The starting design is a 118-residue nanobody directed against NPY3, a phototropic-responsive NPH3 family protein from Arabidopsis thaliana.

Target sequence: DWWVEDLAELSIDLFKRVVSTIRRKGGVLPEVIGEALEVYAAKRIPGFMIQNDDNDDEEDVMEQRSLLETLVSMLPSEKQSVSCGFLIKLLKSSVSFECGEEERKELSRRIGEKLEEANVGDLLIRAPEGGETVYDIDIVETLIDEFVTQTEKRDELDCSDDINDSSKANVAKLIDGYLAEISRIETNLSTTKFITIAEKVSTFPRQSHDGVYRAIDMFLKQHPGITKSEKKSSSKLMDCRKLSPEACAHAVQNERLPLRVVVQILFFEQVR

Starting binder sequence: EVQLLESGGGEVQPGGSLRLSCAASGFTFSDYWISWYRQAPGKQREWVSTIYTSDSTNYAESVKGRFTISRDNAKNTLYLQMSSLRAEDTAVYYCAKETWDSGEFDYWGQGTLVTVKP

Computed backbone of the complex, before any changes:
């Protein structure tokens, strides 16, 4: 709407006052408030849409930190008010501008509420300088933990099992894709980290384990120096009985897999 | 037999838009990662965007915010909506189907040419 774009021209202090007044009067949907915040962020936070390392000015960092913390404080509580992609962009910016722990924790909590709406590309968040990996894997682990924690609370409140199962299935597919991509990219990804993340979603419903197999195989291909014990531990993440015939055909010829796994796949294909 | 047929390329002015299509046959479209790649004259083929089996997406930084990948599983068709086109986007665009060999792509279309006039 036209007034949303006009508000993005205001200083952060005026923007906050105007938006607070609009919310107090009511009659404006939370989704419209979320849109106003997103338009404002896109216009006022340098590099919000595209990560940029050209910000050398410490005074600019402090101003951007303050602006970002203000925007986070203004987020409507309603889940539908903001997209998961927007929340992840805010989290990425909060790391870059070194926002406080409270703001990062609140963003992580909000992202966890709707993690199934994220894209693999959203989860590829650049790590802080000096890290061992190009992408921040610990932050994604935190987001998964938030999702798991919140679905456990919903289960305790006897929420609809169909909605929870659908959300879990979608997150499982998302994380399978994420693990495959991060395994392809990161030569320094440890077996322990790969397994830790995979195990968080291992019990979630999946129609097949083809995605899990894809992730495991990518990890093995890009990390040929791992031990036999590590290969065994990684391979246990998948249920061979849940592989499609096409995945089985590929897997039985796959020299990267432990022999025991290949034998199991051949056995199950014969019994089928 | 796997077939991938790209279409929708053409000439466009800077700032313009195009929508590319890739008609697919010979495989269960929704079970694979499908990607757009492009190759400018004299350059190596570069990745543009991927749509995963979850319908989740990923984009190269150079096209993020300007290009949108999507698919219609009922029509076995992949799309790339391109907006805010730049001269640097001039290339032959290919769609590609993933293989099970750890993210390798083994089937490619013939490509469709996109020219953004300087």
């Amino acid at each position: 709407d036209w007034w949303v774009e006009d508000l993005a021209e205001l200083s952060i202090d005026l923007f906050k006052r105007v938006v607070s007044t609009i919310r107090r009067k009511g009659g404006v949907l939370p989704e419209v408030i979320g849109e106003a915040l997103e338009v404002y962020a896109a216009k006022r936070i340098p590099g919000f849409m595209i990560q940029n390392d050209d910000n050398d000015d410490e005074e600019d960092v402090m101003e951007q930190r303050s602006l970002l913390e203000t925007l986070v404080s203004m987020l409507p509580s309603e889940k539908q008010s903001v997209s998961c992609g927007f929340l992840i962009k805010l989290l990425k910016s909060s790391v870059s501008f070194e926002c406080g722990e409270e703001e990062r924790k609140e963003l992580s909590r909000r992202i966890g509420e709707k993690l199934e709406e994220a894209n693999v590309g959203d989860l590829l968040i650049r790590a802080p300088e000096g890290g061992e990996t190009v992408y921040d894997i610990d932050i994604v682990e935190t987001l998964i933990d938030e999702f798991v924690t919140q679905t456990e609370k919903r289960d305790e409140l006897d929420c609809s099992d169909d909605i929870n199962d659908s959300s879990k299935a979608n997150v499982a597919k998302l994380i399978d894709g994420y693990l495959a991509e991060i395994s392809r990219i990161e030569t320094n990804l440890s077996t322990t980290k790969f397994i830790t993340i995979a195990e968080k979603v291992s019990t979630f419903p999946r129609q097949s384990h083809d995605g899990v197999y894809r992730a495991i195989d990518m990890f093995l291909k890009q990390h040929p120096g791992i031990t036999k014990s590590e290969k065994k531990s990684s391979s246990k993440l998948m249920d061979c009985r849940k592989l499609s015939p096409e995945a089985c055909a590929h897997a039985v010829q796959n020299e990267r897999l432990p022999l025991r796994v290949v034998v199991q796949i051949l056995f199950f294909e014969q019994v089928r | 037999e796997v077939q991938l047929l790209e279409s929708g390329g053409g000439e466009v002015q800077p700032g313009g838009s195009l929508r590319l299509s890739c008609a697919a046959s010979g495989f269960t479209f929704s079970d694979y990662w499908i990607s757009w790649y492009r190759q400018a004259p004299g350059k190596q083929r570069e990745w543009v965007s991927t749509i995963y089996t979850s319908d989740s997406t990923n984009y190269a930084e150079s096209v993020k915010g300007r290009f949108t990948i999507s698919r219609d599983n009922a029509k076995n068709t992949l799309y790339l909506q391109m907006s805010s086109l730049r001269a640097e986007d001039t290339a032959v665009y290919y769609c590609a189907k993933e293989t099970w060999d750890s993210g390798e792509f083994d089937y490619w279309g013939q490509g469709t040419l996109v020219t953004v006039k300087p």

Residues are numbered sequentially along each chain, not by an antibody scheme. All structures and effects described here are computed predictions, untested by experiment.

The binder sits on a mostly helical surface. In CDR1, W33 rests against target A180, E181 and R214. In CDR2, Y52 hydrogen-bonds to target E181, while S56 and T57 bond to the target stretch from N119 to G121. In CDR3, W100 lies among target D210, Y213, R214, A247 and H250, and the acidic E98, D101 and E104 pair with target R214, R256 and K221, respectively.

## Variant 1: Y32N, S56Q, W100H

In the prediction, Y32N, S56Q and W100H together appear to have little effect on binding. Binder position 32 loses a faint contact with target E246, and Q56 hydrogen-bonds to target D122 instead of V120. H100 leaves the tryptophan's site for target K173 and G177. The binder adopts a different pose, so this says little about whether histidine could fill the original site. The starting design is kept.

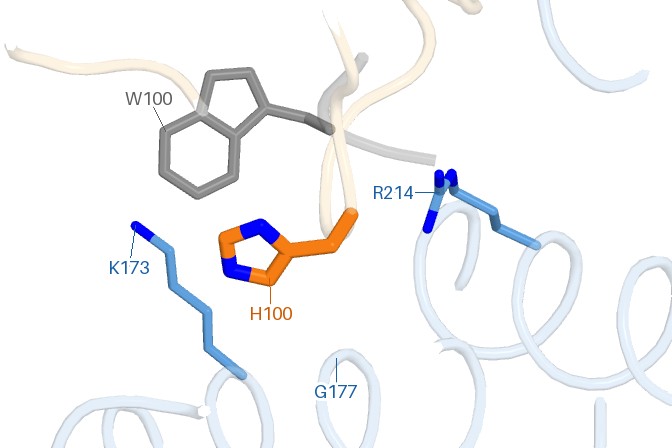
W100H near target K173, G177 and R214, with the old binder laid onto the new pose, the old side chain gray, the new one orange and target residues blue. These views use one predicted model apiece and draw its polar contacts as dashes; the text follows the consensus of the predictions, so the two can differ.

## Variant 2: T53M, S54G

With T53M and S54G, the binder is expected to bind about as tightly. M53 brushes target K173, S208, G211 and R214, while G54, lacking a side chain, loosens its contact with target K173. The pose shifts, and target R214 gains packing from binder Y32 but loses its salt bridge to binder E98. These changes may offset each other, and neither mutation is kept.

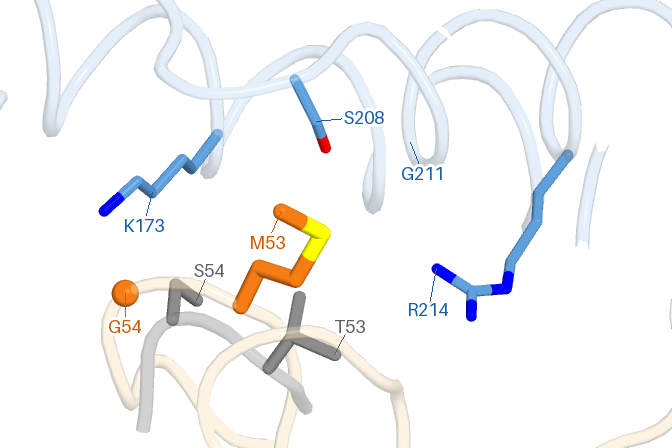
T53M and S54G with target K173, S208, G211 and R214.

## Variant 3: T57K, E98W, W100E

Predicted binding, given T57K, E98W and W100E, drops sharply. No reliable pose emerges, so only the old contacts can guide us. The mutations remove the acid paired with target R214 and put a charge where a broad aromatic ring lay beside target D210. Either could be costly, as could disturbing the backbone bonds of binder T57. All three are discarded.

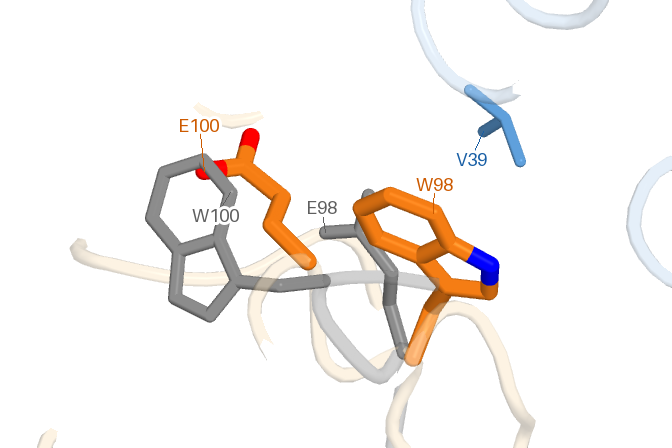
W100E and E98W with target V39, the old binder laid onto the new pose.

## Variant 4: D31S, T53E, S54G, S102E

Applied to the starting design, D31S, T53E, S54G and S102E are predicted to be strongly beneficial. E53 now packs against target K173, largely taking over from binder S54, and an acid plausibly suits that lysine's surroundings. S31, like the aspartate before it, only grazes target R214. E102 trades the serine's contacts for a backbone hydrogen bond to target K221, and binder W33 gains target G177. No single mutation can be credited, and all four enter the best design so far.

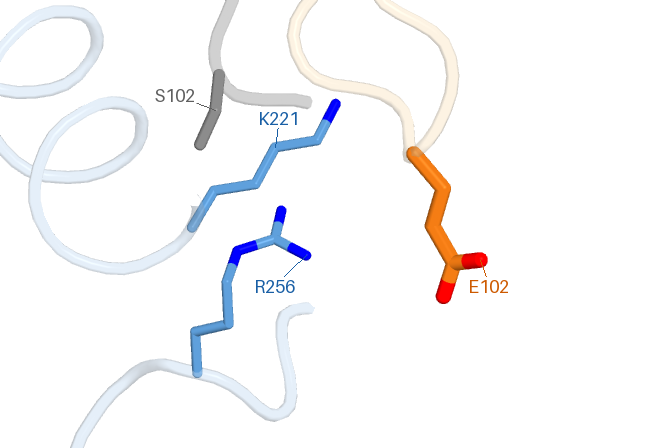
S102E with target K221 and R256, the old binder laid onto the new pose.

## Variant 5: N58R, E102A, F105M

N58R, E102A and F105M appear to leave modelled binding about unchanged. R58 keeps the asparagine's contact with target G121, reaches target L124 and forms a salt bridge with target E181, though it nears the positive target R184. A102 loses the backbone bond to target K221, and position 105 makes no lasting contact before or after. Gains and losses may cancel, and the set is not kept.

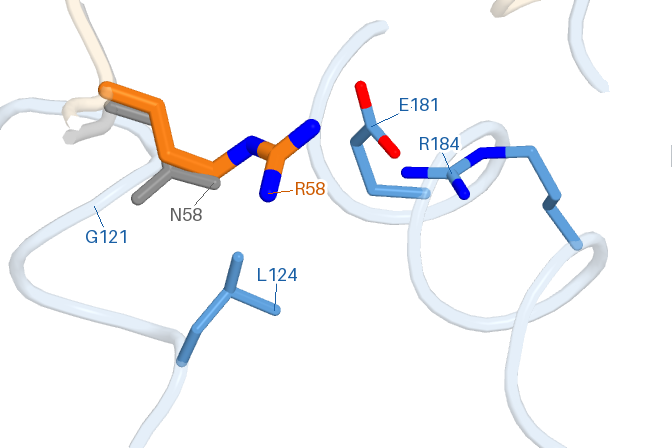
N58R with target G121, L124, E181 and R184.

## Variant 6: N58R, G103S

With N58R and G103S, the binder is expected to bind slightly more tightly. R58 again reaches target L124 and pairs with target E181, while S103 gives up a marginal contact with target K221. Binder W33 adds target D176, and the backbone of binder W100 bonds to target K221. The new salt bridge may help, tempered by repulsion from target R184, but its effect is not isolated. Both mutations are carried forward.

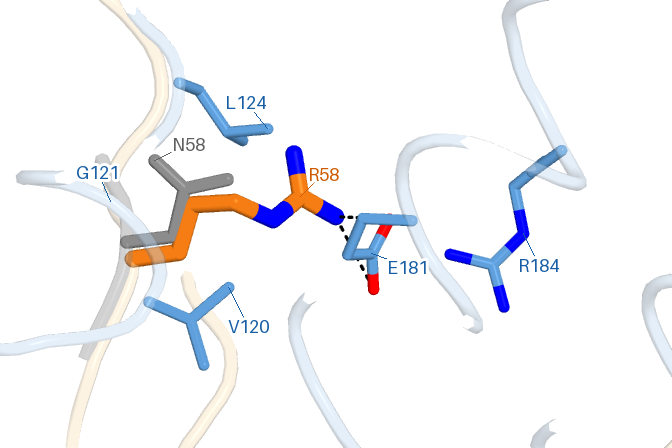
N58R with target V120, G121, L124, E181 and R184.

## Variant 7: R58H

Computed binding, given R58H alone, falls steeply, and the binder has no dependable pose. Histidine is shorter and mostly neutral, so it probably cannot replace the salt bridge to target E181. Yet asparagine held a pose without that bridge, which suggests that the ring itself may fit poorly. R58 stays.

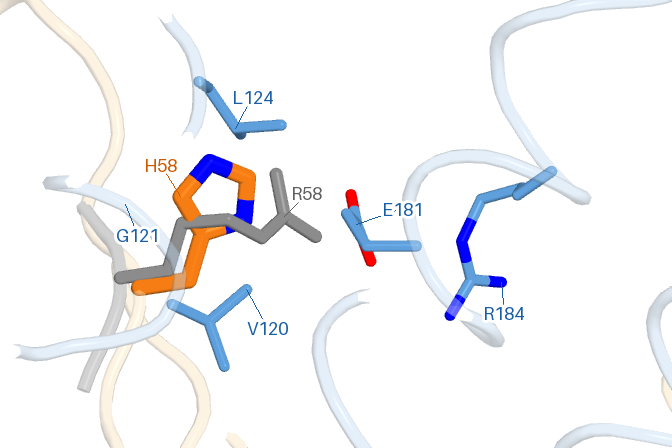
R58H with target V120, G121, L124, E181 and R184.

## Variant 8: S56I

Applied to the best design so far, S56I is predicted to be detrimental to binding. The serine hydrogen-bonds to the backbone of target V120. Isoleucine touches more of the target, at N119, V120, K173 and L174, but has no hydroxyl to make that bond. The added packing seems a poor exchange, and the branched side chain may also crowd the site. S56 stays.

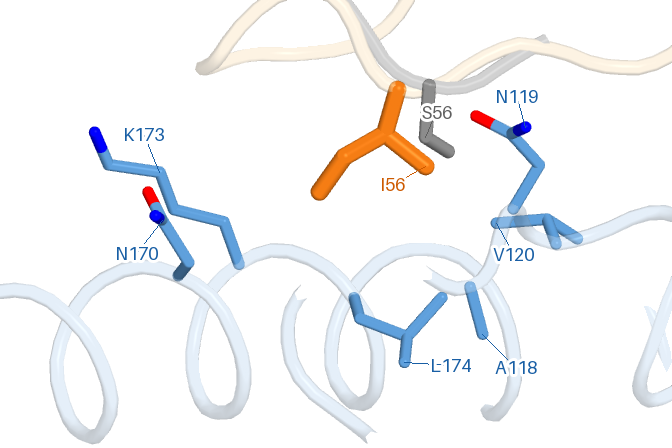
S56I with target N119, V120, K173 and L174.

## Variant 9: K97R, E102A, F105M, Y107V

K97R, E102A, F105M and Y107V appear to improve predicted binding. Binder E102 has no stable contact by this stage, whereas A102 makes a backbone hydrogen bond to target R184. The other three positions stay off the target, so any effect is probably indirect, perhaps through the shape of CDR3. Binder E53 now forms a salt bridge with target R214, although close to the acidic target D210. All four mutations are kept.

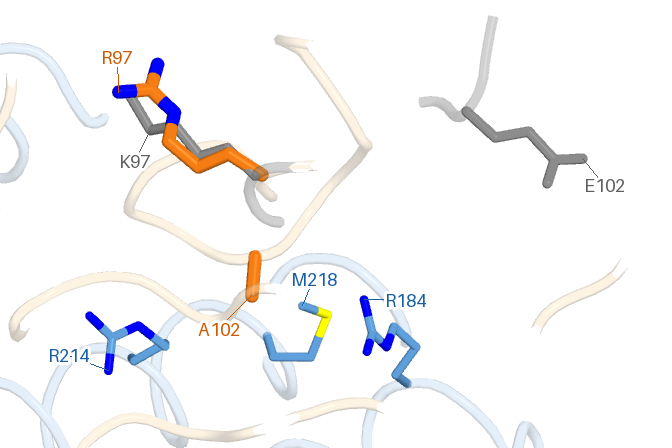
E102A and K97R with target R184, R214 and M218, the old binder laid onto the new pose.

## Variant 10: E53L

With E53L, the binder is expected to bind far less tightly, and no convincing pose is found. Leucine cannot pair with target R214 and puts a nonpolar group among charged residues, a likely reason for the loss. Threonine and methionine both allow a pose in earlier designs, so the penalty may also depend on leucine's shape or on the surrounding mutations. E53 stays.

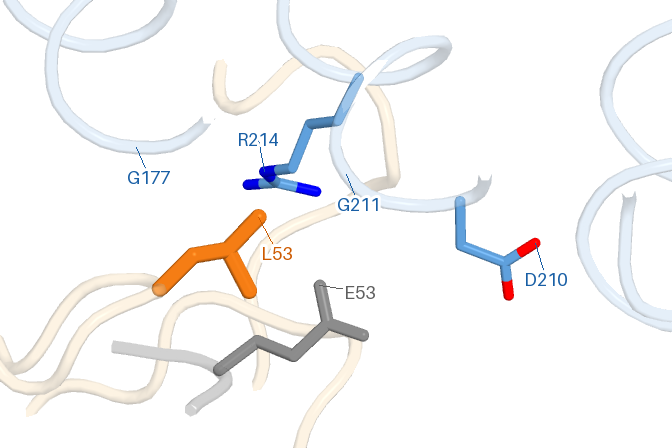
E53L with target G177, D210, G211 and R214.

## Variant 11: S31N, S35H, S103G

Predicted binding, given S31N, S35H and S103G, stays about level. N31 loses a backbone bond to target R214, H35 makes no stable contact, and G103 only skims target R184 and M218. Binder W33 and Y52 settle against target G177, while binder E53 loses its bridge to target R214, suggesting that this particular pairing is dispensable. The set is not kept.

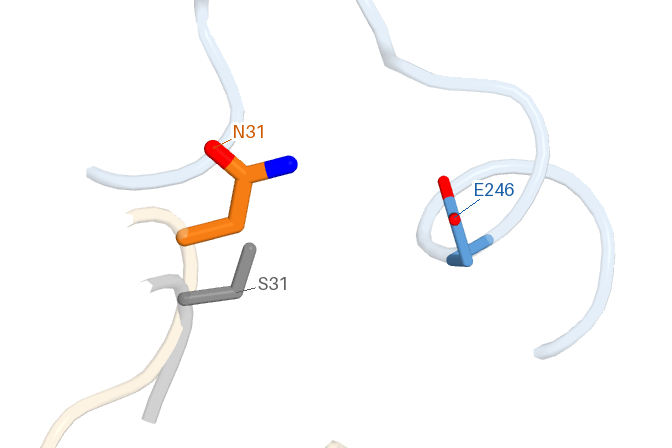
S31N with target E246.

## Variant 12: I34M, S103G

Applied together, I34M and S103G are predicted to be roughly neutral for binding. Position 34 stays off the target, and G103 lightly touches target M218. Binder W33 and Y52 again gain target G177, while binder S31 loses its backbone bond to target R214, perhaps an even trade. The best design so far is unchanged.

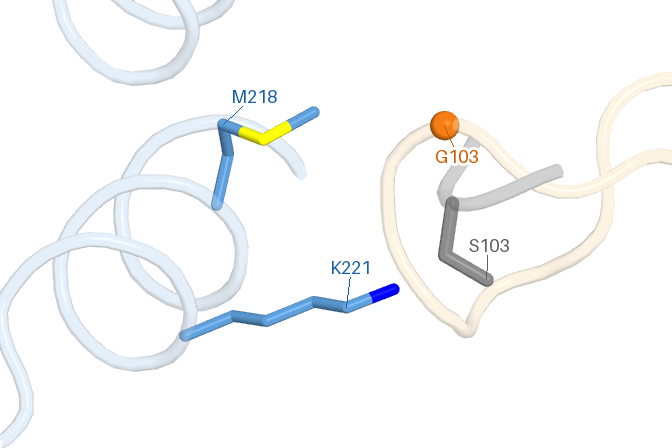
S103G with target M218 and K221.

## Variant 13: I34M, S35H, S103G

I34M, S35H and S103G appear to improve modelled binding slightly. The contacts change much as in variant 12, and binder E53 also packs against target K173. Only S35H separates the two variants, yet H35 has no lasting target contact and brings no evident gain in variant 11. The contacts do not clearly explain this small benefit. All three mutations are carried forward.

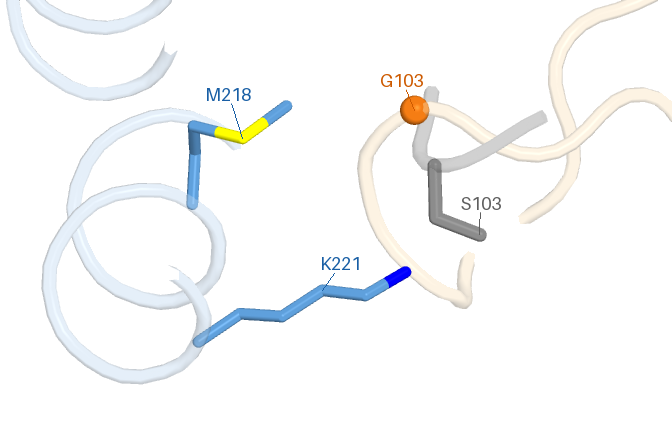
S103G beside target M218 and K221.

## Variant 14: M34I, H35S, S56T

With M34I, H35S and S56T, the binder is expected to bind less tightly. T56 keeps the bond to the backbone of target V120 and adds packing against target V120 and L174. In CDR3, however, D101 loses its salt bridges to target K221 and R256, and new contacts, such as binder E98 with target R184, apparently do not compensate. The extra methyl group cannot be judged apart from the two reversions. None is kept.

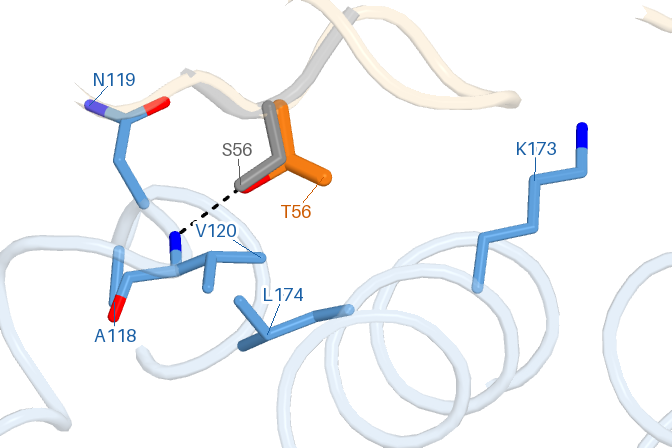
S56T with target N119, V120, K173 and L174.

## The final design and what the target favors

Variant 13 is the best design overall, predicted to bind far better than the start. It carries D31S, I34M, S35H, T53E, S54G, N58R, K97R, S102A, F105M and Y107V, with position 103 back at glycine.

Final binder sequence: EVQLLESGGGEVQPGGSLRLSCAASGFTFSSYWMHWYRQAPGKQREWVSTIYEGDSTRYAESVKGRFTISRDNAKNTLYLQMSSLRAEDTAVYYCARETWDAGEMDVWGQGTLVTVKP

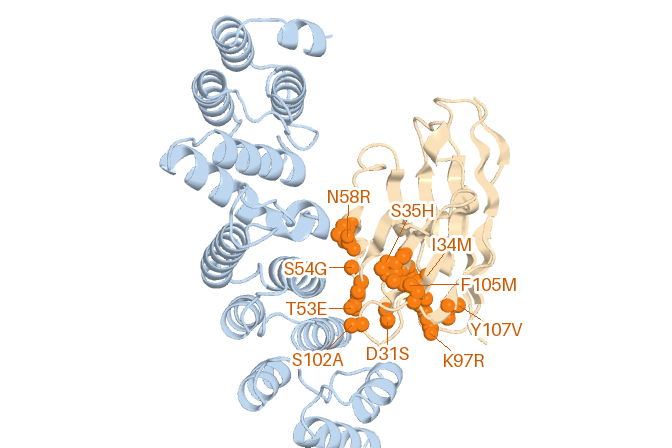
The whole final complex, with the target pale blue, the binder pale orange and side chains that differ from the start as orange spheres.

The predictions favor an interface of aromatic packing flanked by charge pairs. Binder W33 and Y52 cover the target helix around G177, and binder W100 lies among target Y213, R214 and H250, although no variant isolates these rings' contributions. The acidic binder residues D101 and E104 both meet target K221, and D101 also reaches target R256. Between them, the small A102 fits against target D217 and M218.

The clearest predicted preferences lie in the binder's CDR2: glutamate at 53 near target K173 and R214, a small hydrogen-bonding serine at 56 against the backbone of target V120, and arginine at 58 reaching target E181. The predictions disfavor leucine at 53, isoleucine at 56, histidine at 58, and the combination of T57K, E98W and W100E. At binder position 56 in particular, they favor keeping a well-placed hydrogen bond over trading it for more nonpolar contact.